# Designing a small helical binder for a hemerythrin domain protein

The target is a hemerythrin domain-containing protein from a Deltaproteobacteria bacterium, possibly one domain of a longer chain. Its site is a helical surface that mixes nonpolar, polar and charged side chains. A 94-residue minibinder meets it with two helices.

Target sequence: MLDLIDTLHAQHDEIAQIVDRVNDATTRGDVESVAKELDALATAVLAHLEVEDSRLYPALTRAAERTQLEVPAKIARTYEHNMQTISIALKAFLEKYSHSFVLDDFKRDWPLVCQLLTDRIASEEQTLYPLYTSWVGGET

Starting binder sequence: SDEKEDEEDEEEEEEEKEEKRKKPEKLFKALRKMIDELLEILEEGLEEIENEEDGSEEEEEYERMYRAFQKMLRRMRKQNEQAYYLPLHLLENN

The predicted pose of the binder on its target:
């Protein structure tokens, strides 16, 4: 059984592999493959967000509140809110490209989404997940 | 009456579109304010710690934690800006 952080890392690896396939299909001009991989991306991203929302943030928030310090609790809530704003942007992109689209329009938008998603994943792995391990792991 | 109903439907649709633009903007601005306020709190706390000649082990731990939070908040501020503009960019390109 994988622990929570191992699960989240594996989801990041899956998402990165899908992004690579979108990039490859885009380079080939294969619109049907781009659409197929975007559907896979949406599924993987939504599943990942569900694990974070249902398991990660509740545990992180409880641990921060147990410190009885104002700053840690505000940090946890602010981080969660920041991730919600990123999720809104990602969902807007996925909705726009969930129907038929023009490849040139996609090529203009896709690099911005890649940067946003890459920065989110890096932030989670470099900051959020170590924080979770420190605060929630220290409870035991 | 049909024309009146059509005009009311168009006005309602326009109001819904504007609310869709303004609701995310309100959220992003509120988040930016939270980030900036926390950064100020952390800076004041770090100044208090640095004013002591001898740092205890506990104070050194708080300093490291506060500096880590500063890094997190600065990164969040950059991400917030990027996330705000992407939906607007998507609307512009149709």
């Amino acid at each position: 059984m994988l622990d929570l952080i191992d699960t989240l890392h594996a989801q990041h690896d899956e998402i990165a592999q899908i992004v690579d396939r979108v990039n490859d299909a885009t380079t080939r001009g294969d619109v049907e493959s781009v659409a197929k991989e975007l559907d896979a991306l949406a599924t993987a991203v939504l599943a990942h967000l569900e694990v974070e929302d249902s398991r990660l943030y509740p545990a992180l928030t409880r641990a921060a509140e147990r410190t009885q310090l104002e700053v840690p609790a505000k940090i946890a809530r602010t981080y969660e809110h920041n991730m919600q704003t990123i999720s809104i942007a990602l969902k807007a992109f996925l909705e726009k490209y969930s129907h038929s689209f023009v490849l040139d329009d996609f090529k203009r938008d896709w690099p911005l989404v890649c940067q946003l998603l890459t920065d989110r994943i890096a932030s989670e792995e470099q900051t959020l997940y170590p924080l979770y391990t420190s605060w929630v792991g220290g409870e035991t | 009456s049909d024309e009146k109903e059509d005009e009311e439907d168009e006005e309602e649709e326009e109001e819904e579109k504007e609310e869709k633009r303004k609701k995310p903007e309100k959220l992003f601005k509120a988040l930016r304010k939270m980030i900036d306020e926390l950064l100020e709190i952390l800076e004041e706390g770090l100044e208090e710690i640095e004013n002591e000649e001898d740092g205890s082990e506990e104070e050194e731990e708080y300093e490291r934690m506060y500096r880590a939070f500063q890094k997190m908040l600065r990164r969040m501020r950059k991400q917030n800006e990027q996330a705000y503009y992407l939906p607007l960019h998507l609307l512009e390109n149709n």

All structures and binding effects described here are computed, and none is measured. Each variant is compared with the parent sequence, the best design so far. Binder residues are spelled out (methionine 76), while three-letter names (Thr78) always denote target residues.

## 1. Positions 76 and 90

The first variant changes methionine 76 to glutamate and leucine 90 to valine. In the second helix, the methionine lies against Thr78, Tyr79 and Asn82, and the leucine against Ala92, Phe93, Lys96 and Asp109.

Adding these substitutions should make binding much weaker. Glutamate forms a salt bridge with Arg120 but leaves Thr78, and valine keeps only Lys96. The salt bridge may not repay the cost of burying a charge.

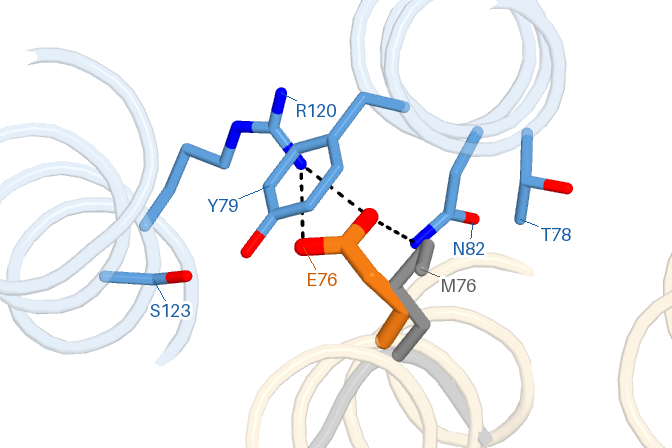
Methionine 76 to glutamate near Thr78, Tyr79, Asn82 and Arg120, with the old side chain gray, the new one orange and target residues blue. These views use one predicted model apiece and draw its polar contacts as dashes; the description keeps to bonds found in a majority of the models.

## 2. Positions 27, 66 and 73

This variant changes leucine 27 to methionine, tyrosine 66 to phenylalanine and leucine 73 to phenylalanine. The first two graze Ile88 and Val71 respectively, and leucine 73 rests on Ile75.

The modelled interaction loses much strength against the parent sequence. Phenylalanine 73 also reaches Thr78, but phenylalanine 69 loses Val71 and Trp135, suggesting that the added bulk displaces a neighbor.

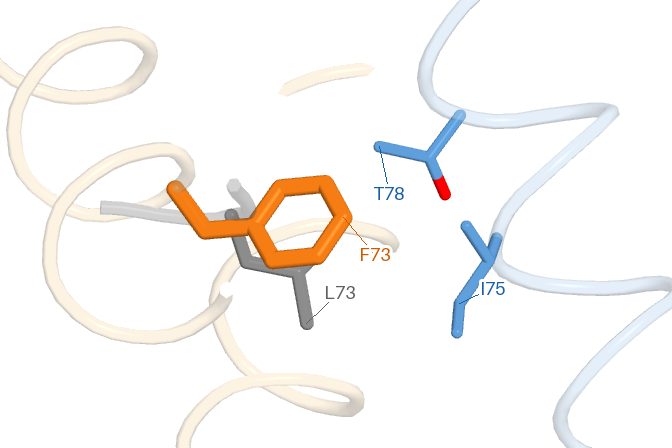
Leucine 73 to phenylalanine, with Ile75 and Thr78.

## 3. Positions 75, 89, 90 and 93

Here the substitutions are arginine 75, histidine 89 and leucine 90 each to asparagine, and asparagine 93 to tryptophan. The arginine hydrogen-bonds to Gln126, residues 89 and 93 bond to Asp109, and the leucine covers Phe93.

The computed verdict is roughly unchanged binding. All four replacements make little or no contact, so the contacts do not explain the tie.

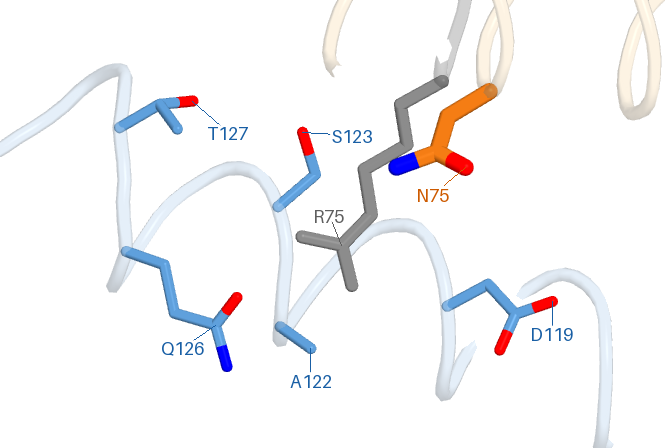
Arginine 75 to asparagine, with Ala122, Ser123 and Gln126.

## 4. Positions 27 and 35

In the first helix, the variant changes leucine 27 to glycine and isoleucine 35 to histidine. The originals only brush Ile88 and Thr78 respectively.

Against the parent sequence, predicted binding is about level. Glycine makes no lasting contact and histidine skims Thr78 and Asn82, so both positions seem peripheral.

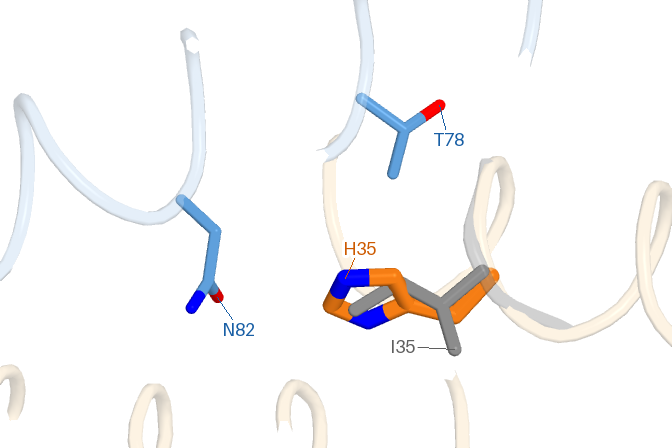
Isoleucine 35 to histidine, with Thr78 and Asn82.

## 5. Positions 28, 69 and 94

Next come phenylalanine 28 to lysine, phenylalanine 69 to valine and asparagine 94 to arginine. Residue 28 touches Thr85, residue 69 spans Val71, Ile75 and Trp135, and residue 94 grazes Lys96.

These substitutions greatly weaken predicted binding. Valine reaches only Ile75, the other replacements touch little, and the binder shifts. This nonpolar patch probably needs a larger side chain than valine.

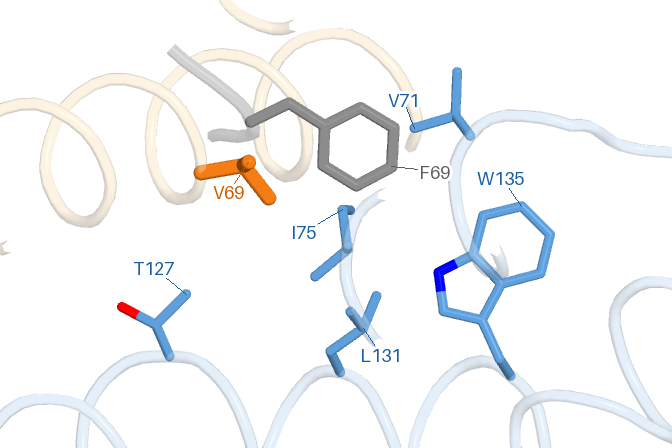
Phenylalanine 69 to valine, with Val71, Ile75 and Trp135.

## 6. Positions 68 and 69

This variant changes alanine 68 to phenylalanine and phenylalanine 69 to tyrosine. The alanine makes no stable contact, while residue 69 covers Val71, Ile75 and Trp135.

Adding the pair should make binding tighter. Tyrosine keeps the same partners, and phenylalanine 68 settles on Thr127 and Leu131, plausibly burying more nonpolar surface. Both substitutions enter the parent sequence.

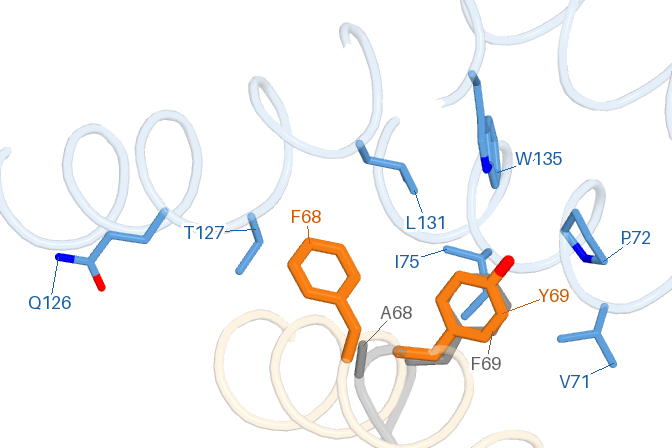
Alanine 68 to phenylalanine and phenylalanine 69 to tyrosine, with Val71, Ile75, Thr127, Leu131 and Trp135.

## 7. Positions 89 and 90

The substitutions are histidine 89 to valine and leucine 90 to valine. The histidine bonds to Asp109 and the Arg108 backbone, and the leucine touches Ala92, Phe93, Lys96 and Asp109.

The interaction is predicted to lose strength. Valine 89 forms neither bond, while valine 90 keeps Phe93 and Lys96. The lost bonds may matter, although variant 3 gives up the same histidine without evident cost.

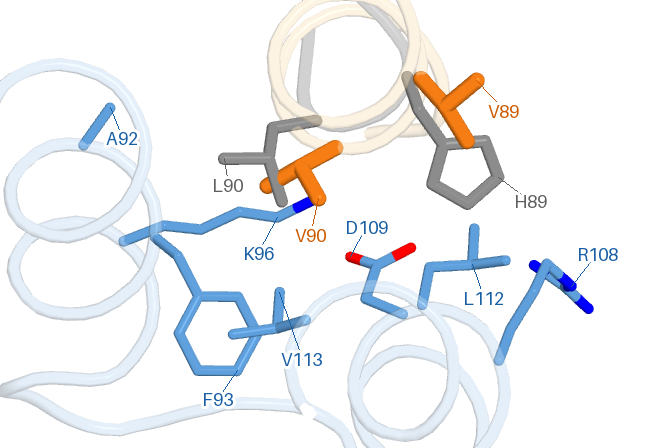
Histidine 89 and leucine 90 to valine, with Phe93, Lys96, Arg108 and Asp109.

## 8. Positions 20, 34, 72 and 79

This variant combines lysine 20 to phenylalanine, methionine 34 to leucine, methionine 72 to alanine and glutamine 79 to isoleucine. Residue 20 is off the interface, 34 touches Thr78, 72 meets Ile75, Tyr79, Thr127 and Leu131, and 79 meets Ile86 and Asp119.

The computed verdict is sharply reduced binding. Leucine keeps Thr78, alanine retains only Thr127, and isoleucine only Asp119. A nonpolar group beside that carboxylate may be costly, but no single cause is isolated.

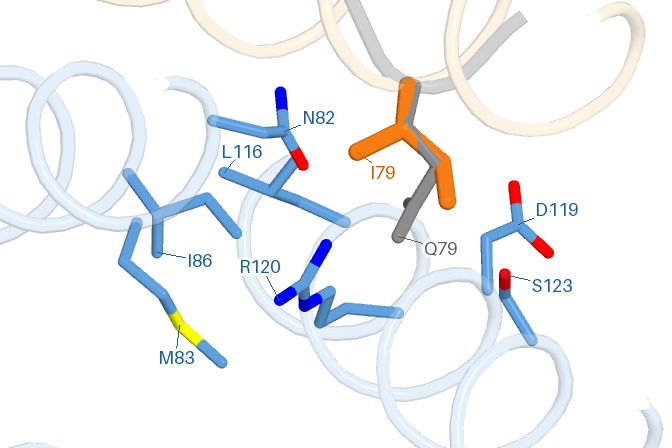
Glutamine 79 to isoleucine, with Asn82, Ile86, Asp119 and Arg120.

## 9. Positions 34, 38 and 79

Here the changes are methionine 34 to glutamate, leucine 38 to glutamate and glutamine 79 to isoleucine. The methionine rests on Thr78, the leucine on Lys74, Ile75 and Thr78, and the glutamine on Ile86 and Asp119.

In the predicted comparison, the parent sequence has a large advantage. Both glutamates bond to Thr78, but residue 38 leaves Ile75, and isoleucine sits by Asp119 and Arg120. Polarity appears mismatched in both regions.

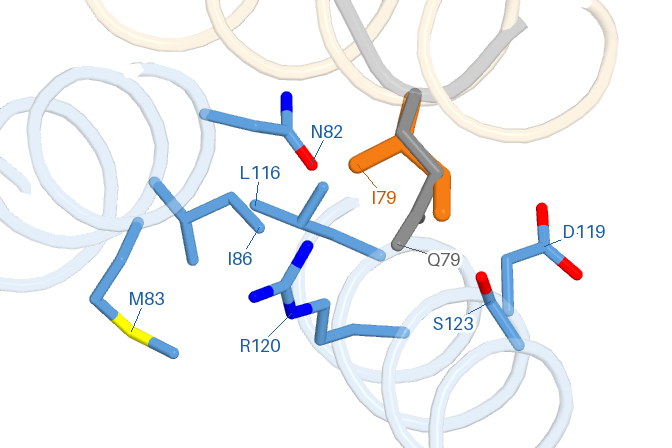
Glutamine 79 to isoleucine, with Ile86, Asp119 and Arg120.

## 10. Positions 28, 38, 68 and 82

The variant changes phenylalanine 28 to tyrosine, leucine 38 to glutamine, phenylalanine 68 to leucine and glutamine 82 to serine. Residue 28 now lacks stable contact, 38 touches Lys74, Ile75 and Thr78, 68 covers Thr127 and Leu131, and 82 bonds to Asp119.

The combination weakens modelled binding. Glutamine 38 trades some packing for hydrogen bonds, leucine 68 loses both partners, and serine loses Asp119. The shorter side chains probably cannot bridge the gap.

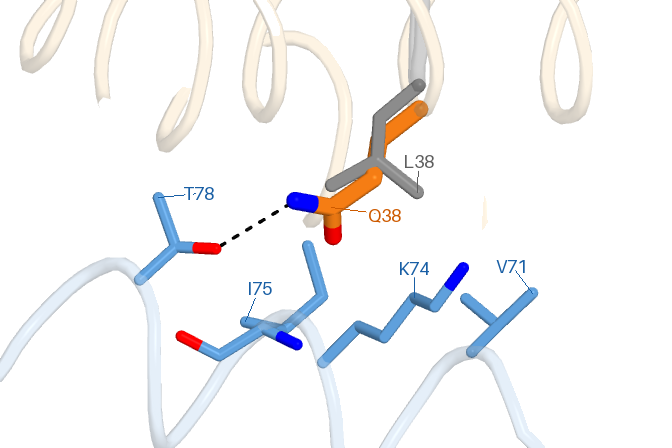
Leucine 38 to glutamine, with Lys74, Ile75 and Thr78.

## 11. Positions 28, 82, 83 and 87

Next are phenylalanine 28 to lysine, glutamine 82 to glutamate, alanine 83 to leucine and proline 87 to tryptophan. Residue 28 has no firm partner, 82 bonds to Asp119, 83 touches Thr85 and Ile86, and 87 touches Ala89.

Adding these should make binding weaker. Leucine gains Ala89 and tryptophan moves to Ile88, but glutamate brings a negative charge close to Asp119, a likely source of repulsion.

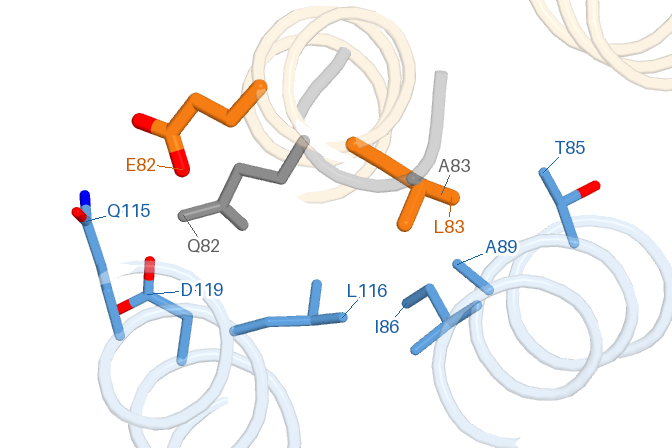
Glutamine 82 to glutamate and alanine 83 to leucine, with Thr85, Ile86, Ala89 and Asp119.

## 12. Positions 69, 72, 76 and 82

This variant changes tyrosine 69 to phenylalanine, methionine 72 to phenylalanine, methionine 76 to tyrosine and glutamine 82 to methionine. The tyrosine covers Val71, Ile75 and Trp135, both methionines touch Tyr79, and the glutamine bonds to Asp119.

The predicted interaction falls far below that of the parent sequence. No reliable binding arrangement emerges, so contacts offer no explanation. Rigid rings at 72 and 76 may crowd the interface.

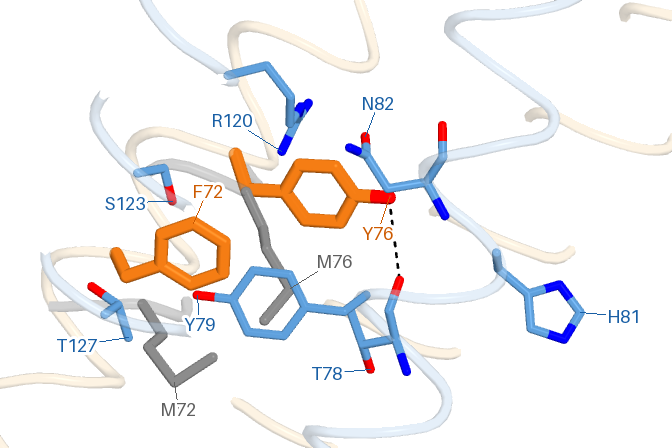
Methionine 72 to phenylalanine and methionine 76 to tyrosine, with Thr78, Tyr79, Asn82 and Thr127.

## 13. Positions 34, 38, 72 and 82

The substitutions are methionine 34 to lysine, leucine 38 to isoleucine, methionine 72 to tyrosine and glutamine 82 to methionine. Residues 34 and 38 share Thr78, 72 meets Ile75, Tyr79, Thr127 and Leu131, and 82 bonds to Asp119.

The modelled verdict is greatly reduced binding. Lysine adds His81, isoleucine leaves Thr78, tyrosine exchanges Tyr79 and Leu131 for Leu128, and methionine loses the Asp119 bond. Again, a ring at 72 may fit poorly.

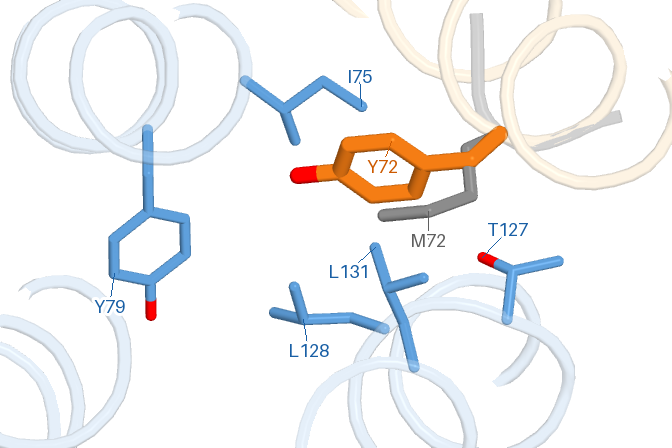
Methionine 72 to tyrosine, with Ile75, Tyr79, Thr127, Leu128 and Leu131.

## 14. Positions 2, 87 and 94

Here the changes are aspartate 2 to arginine, proline 87 to phenylalanine and asparagine 94 to serine. Only the proline has a consistent partner, Ala89.

The predicted advantage goes to the variant. Phenylalanine 87 lies on Ile88, joined by proline 24 and phenylalanine 28. This nonpolar cluster may account for the gain, and removing a proline may also steady the helix. All three substitutions carry forward.

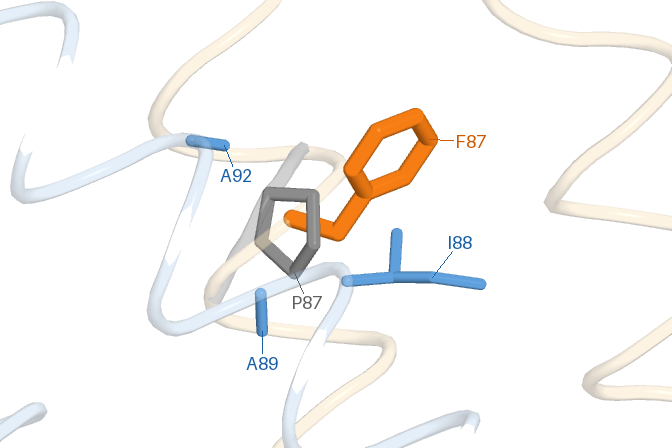
Proline 87 to phenylalanine, with Ile88, Ala89 and Ala92.

## 15. Positions 24, 69 and 85

This variant changes proline 24 to arginine, tyrosine 69 to phenylalanine and tyrosine 85 to alanine. Residue 24 touches Ile88, 69 covers Val71, Ile75 and Trp135, and 85 touches Leu112.

The set leaves computed binding about unchanged. Arginine keeps Ile88, alanine loses Leu112, and phenylalanine holds Ile75 and Trp135 while trading Val71 for Pro72 and Leu131. The ring at 69 seems more important than its hydroxyl.

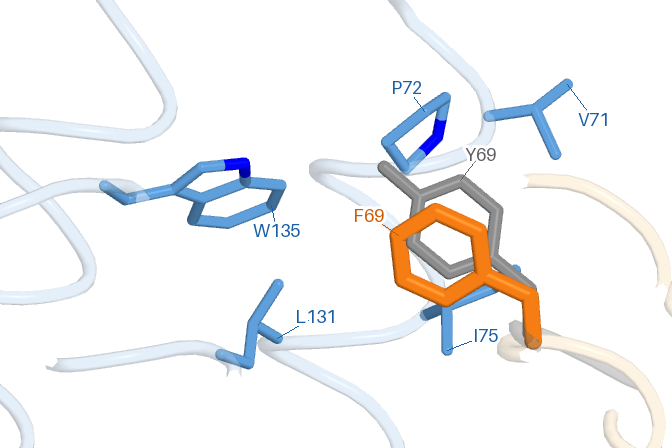
Tyrosine 69 to phenylalanine, with Val71, Pro72, Ile75, Leu131 and Trp135.

## 16. Positions 27, 28, 31 and 87

The variant combines leucine 27 to arginine, phenylalanine 28 to tyrosine, leucine 31 to proline and phenylalanine 87 to tyrosine. The originals gather around Thr85 and Ile88, with leucine 31 also touching His81 and Asn82.

Adding these should make little difference to binding. Tyrosine 28 bonds to the Thr85 backbone and tyrosine 87 extends to Ala89 and Ala92, while proline loses Thr85. Gains and losses may cancel.

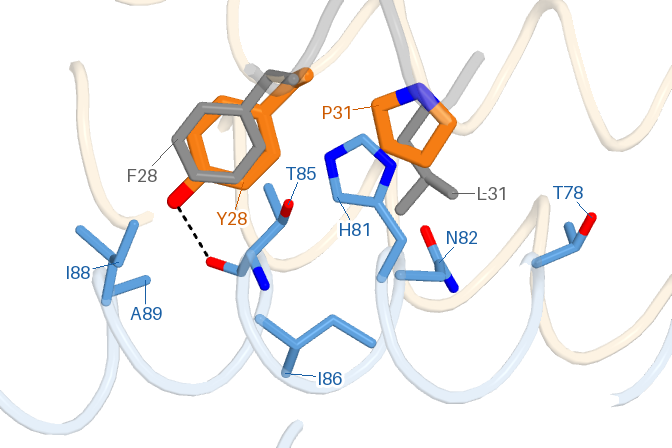
Phenylalanine 28 to tyrosine and leucine 31 to proline, with His81, Asn82, Thr85 and Ile88.

## 17. Positions 27, 72, 80 and 90

Next come leucine 27 to lysine, methionine 72 to glycine, asparagine 80 to glutamine and leucine 90 to valine. Residue 27 grazes Thr85 and Ile88, 72 meets Ile75, Tyr79, Thr127 and Leu131, 80 bonds to Thr85, and 90 touches Ala92, Phe93 and Asp109.

The modelled interaction gains strength over the parent sequence. Valine touches Ala92, Phe93 and Lys96, while the other replacements make only glancing contact. Glutamine 79 gives up Asp119 but bonds to Asn82. The binder may be settling more comfortably, though the contacts do not clearly explain the gain. All four substitutions are kept.

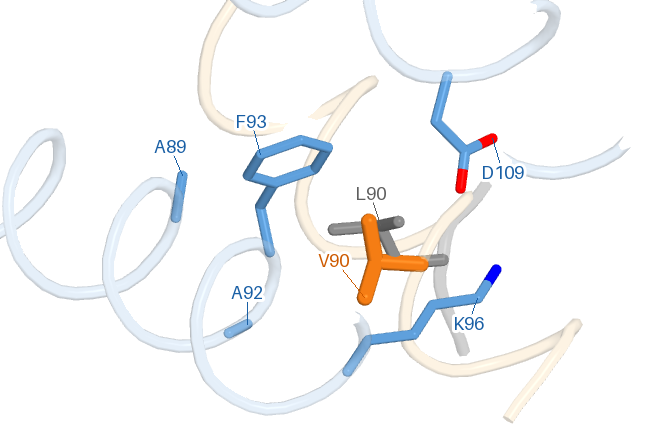
Leucine 90 to valine, with Ala92, Phe93, Lys96 and Asp109.

## 18. Positions 27, 38, 71 and 79

This variant changes lysine 27 to alanine, leucine 38 to phenylalanine, lysine 71 to leucine and glutamine 79 to lysine. Residue 27 grazes Thr85 and Ile88, 38 touches Lys74 and Ile75, 71 touches Thr127, and 79 bonds to Asn82, Arg120 and Ser123.

The predicted verdict is much reduced binding. Phenylalanine adds Val71, but methionine 34 loses Arg77 and His81. Lysine 79 keeps only the Ser123 bond, probably because it cannot accept hydrogen bonds as glutamine does.

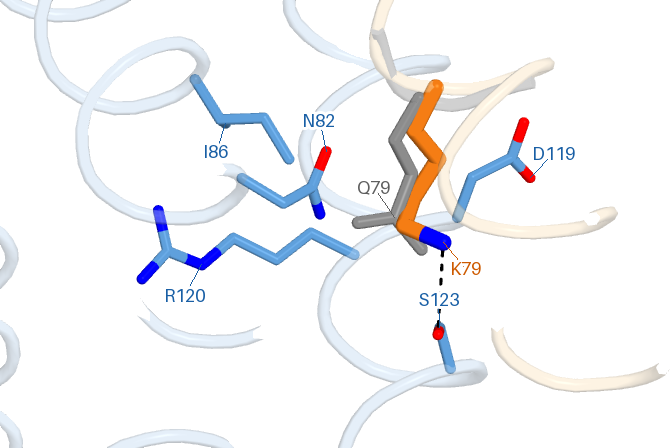
Glutamine 79 to lysine, with Asn82, Asp119, Arg120 and Ser123.

## The best design

Variant 17, which includes the substitutions of variants 6 and 14, is the best overall. It is predicted to bind far better than the starting design, with a confidently modelled interface.

Final binder sequence: SREKEDEEDEEEEEEEKEEKRKKPEKKFKALRKMIDELLEILEEGLEEIENEEDGSEEEEEYERMYRFYQKGLRRMRKQQEQAYYLFLHVLENS

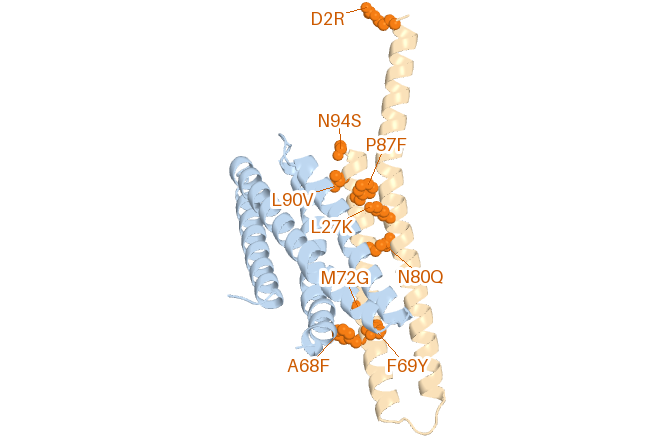
The final complex, with the target pale blue, the binder pale orange and side chains that differ from the start as orange spheres.

## What the target asks of a binder

Because substitutions come in groups, individual preferences remain inferences. The predictions favor aromatic rings at binder position 68 against Thr127 and Leu131, at 69 against Ile75 and Trp135, and at 87 against Ile88. Between these patches, they favor flexible nonpolar side chains: methionine 34 and methionine 76 near Thr78, and leucine 38 on Lys74 and Ile75. Neutral hydrogen bonding suits the polar region, with glutamine 79 among Asn82, Arg120 and Ser123, and glutamine 82 beside Asp119.

Positions 24, 27 and 35 appear tolerant, and position 72 can be as small as glycine. The predictions disfavor rings at 72 and 73, smaller side chains at 68 and 69, charges at 34, 38 and 76, isoleucine or lysine at 79, and a negative charge at 82 facing Asp119.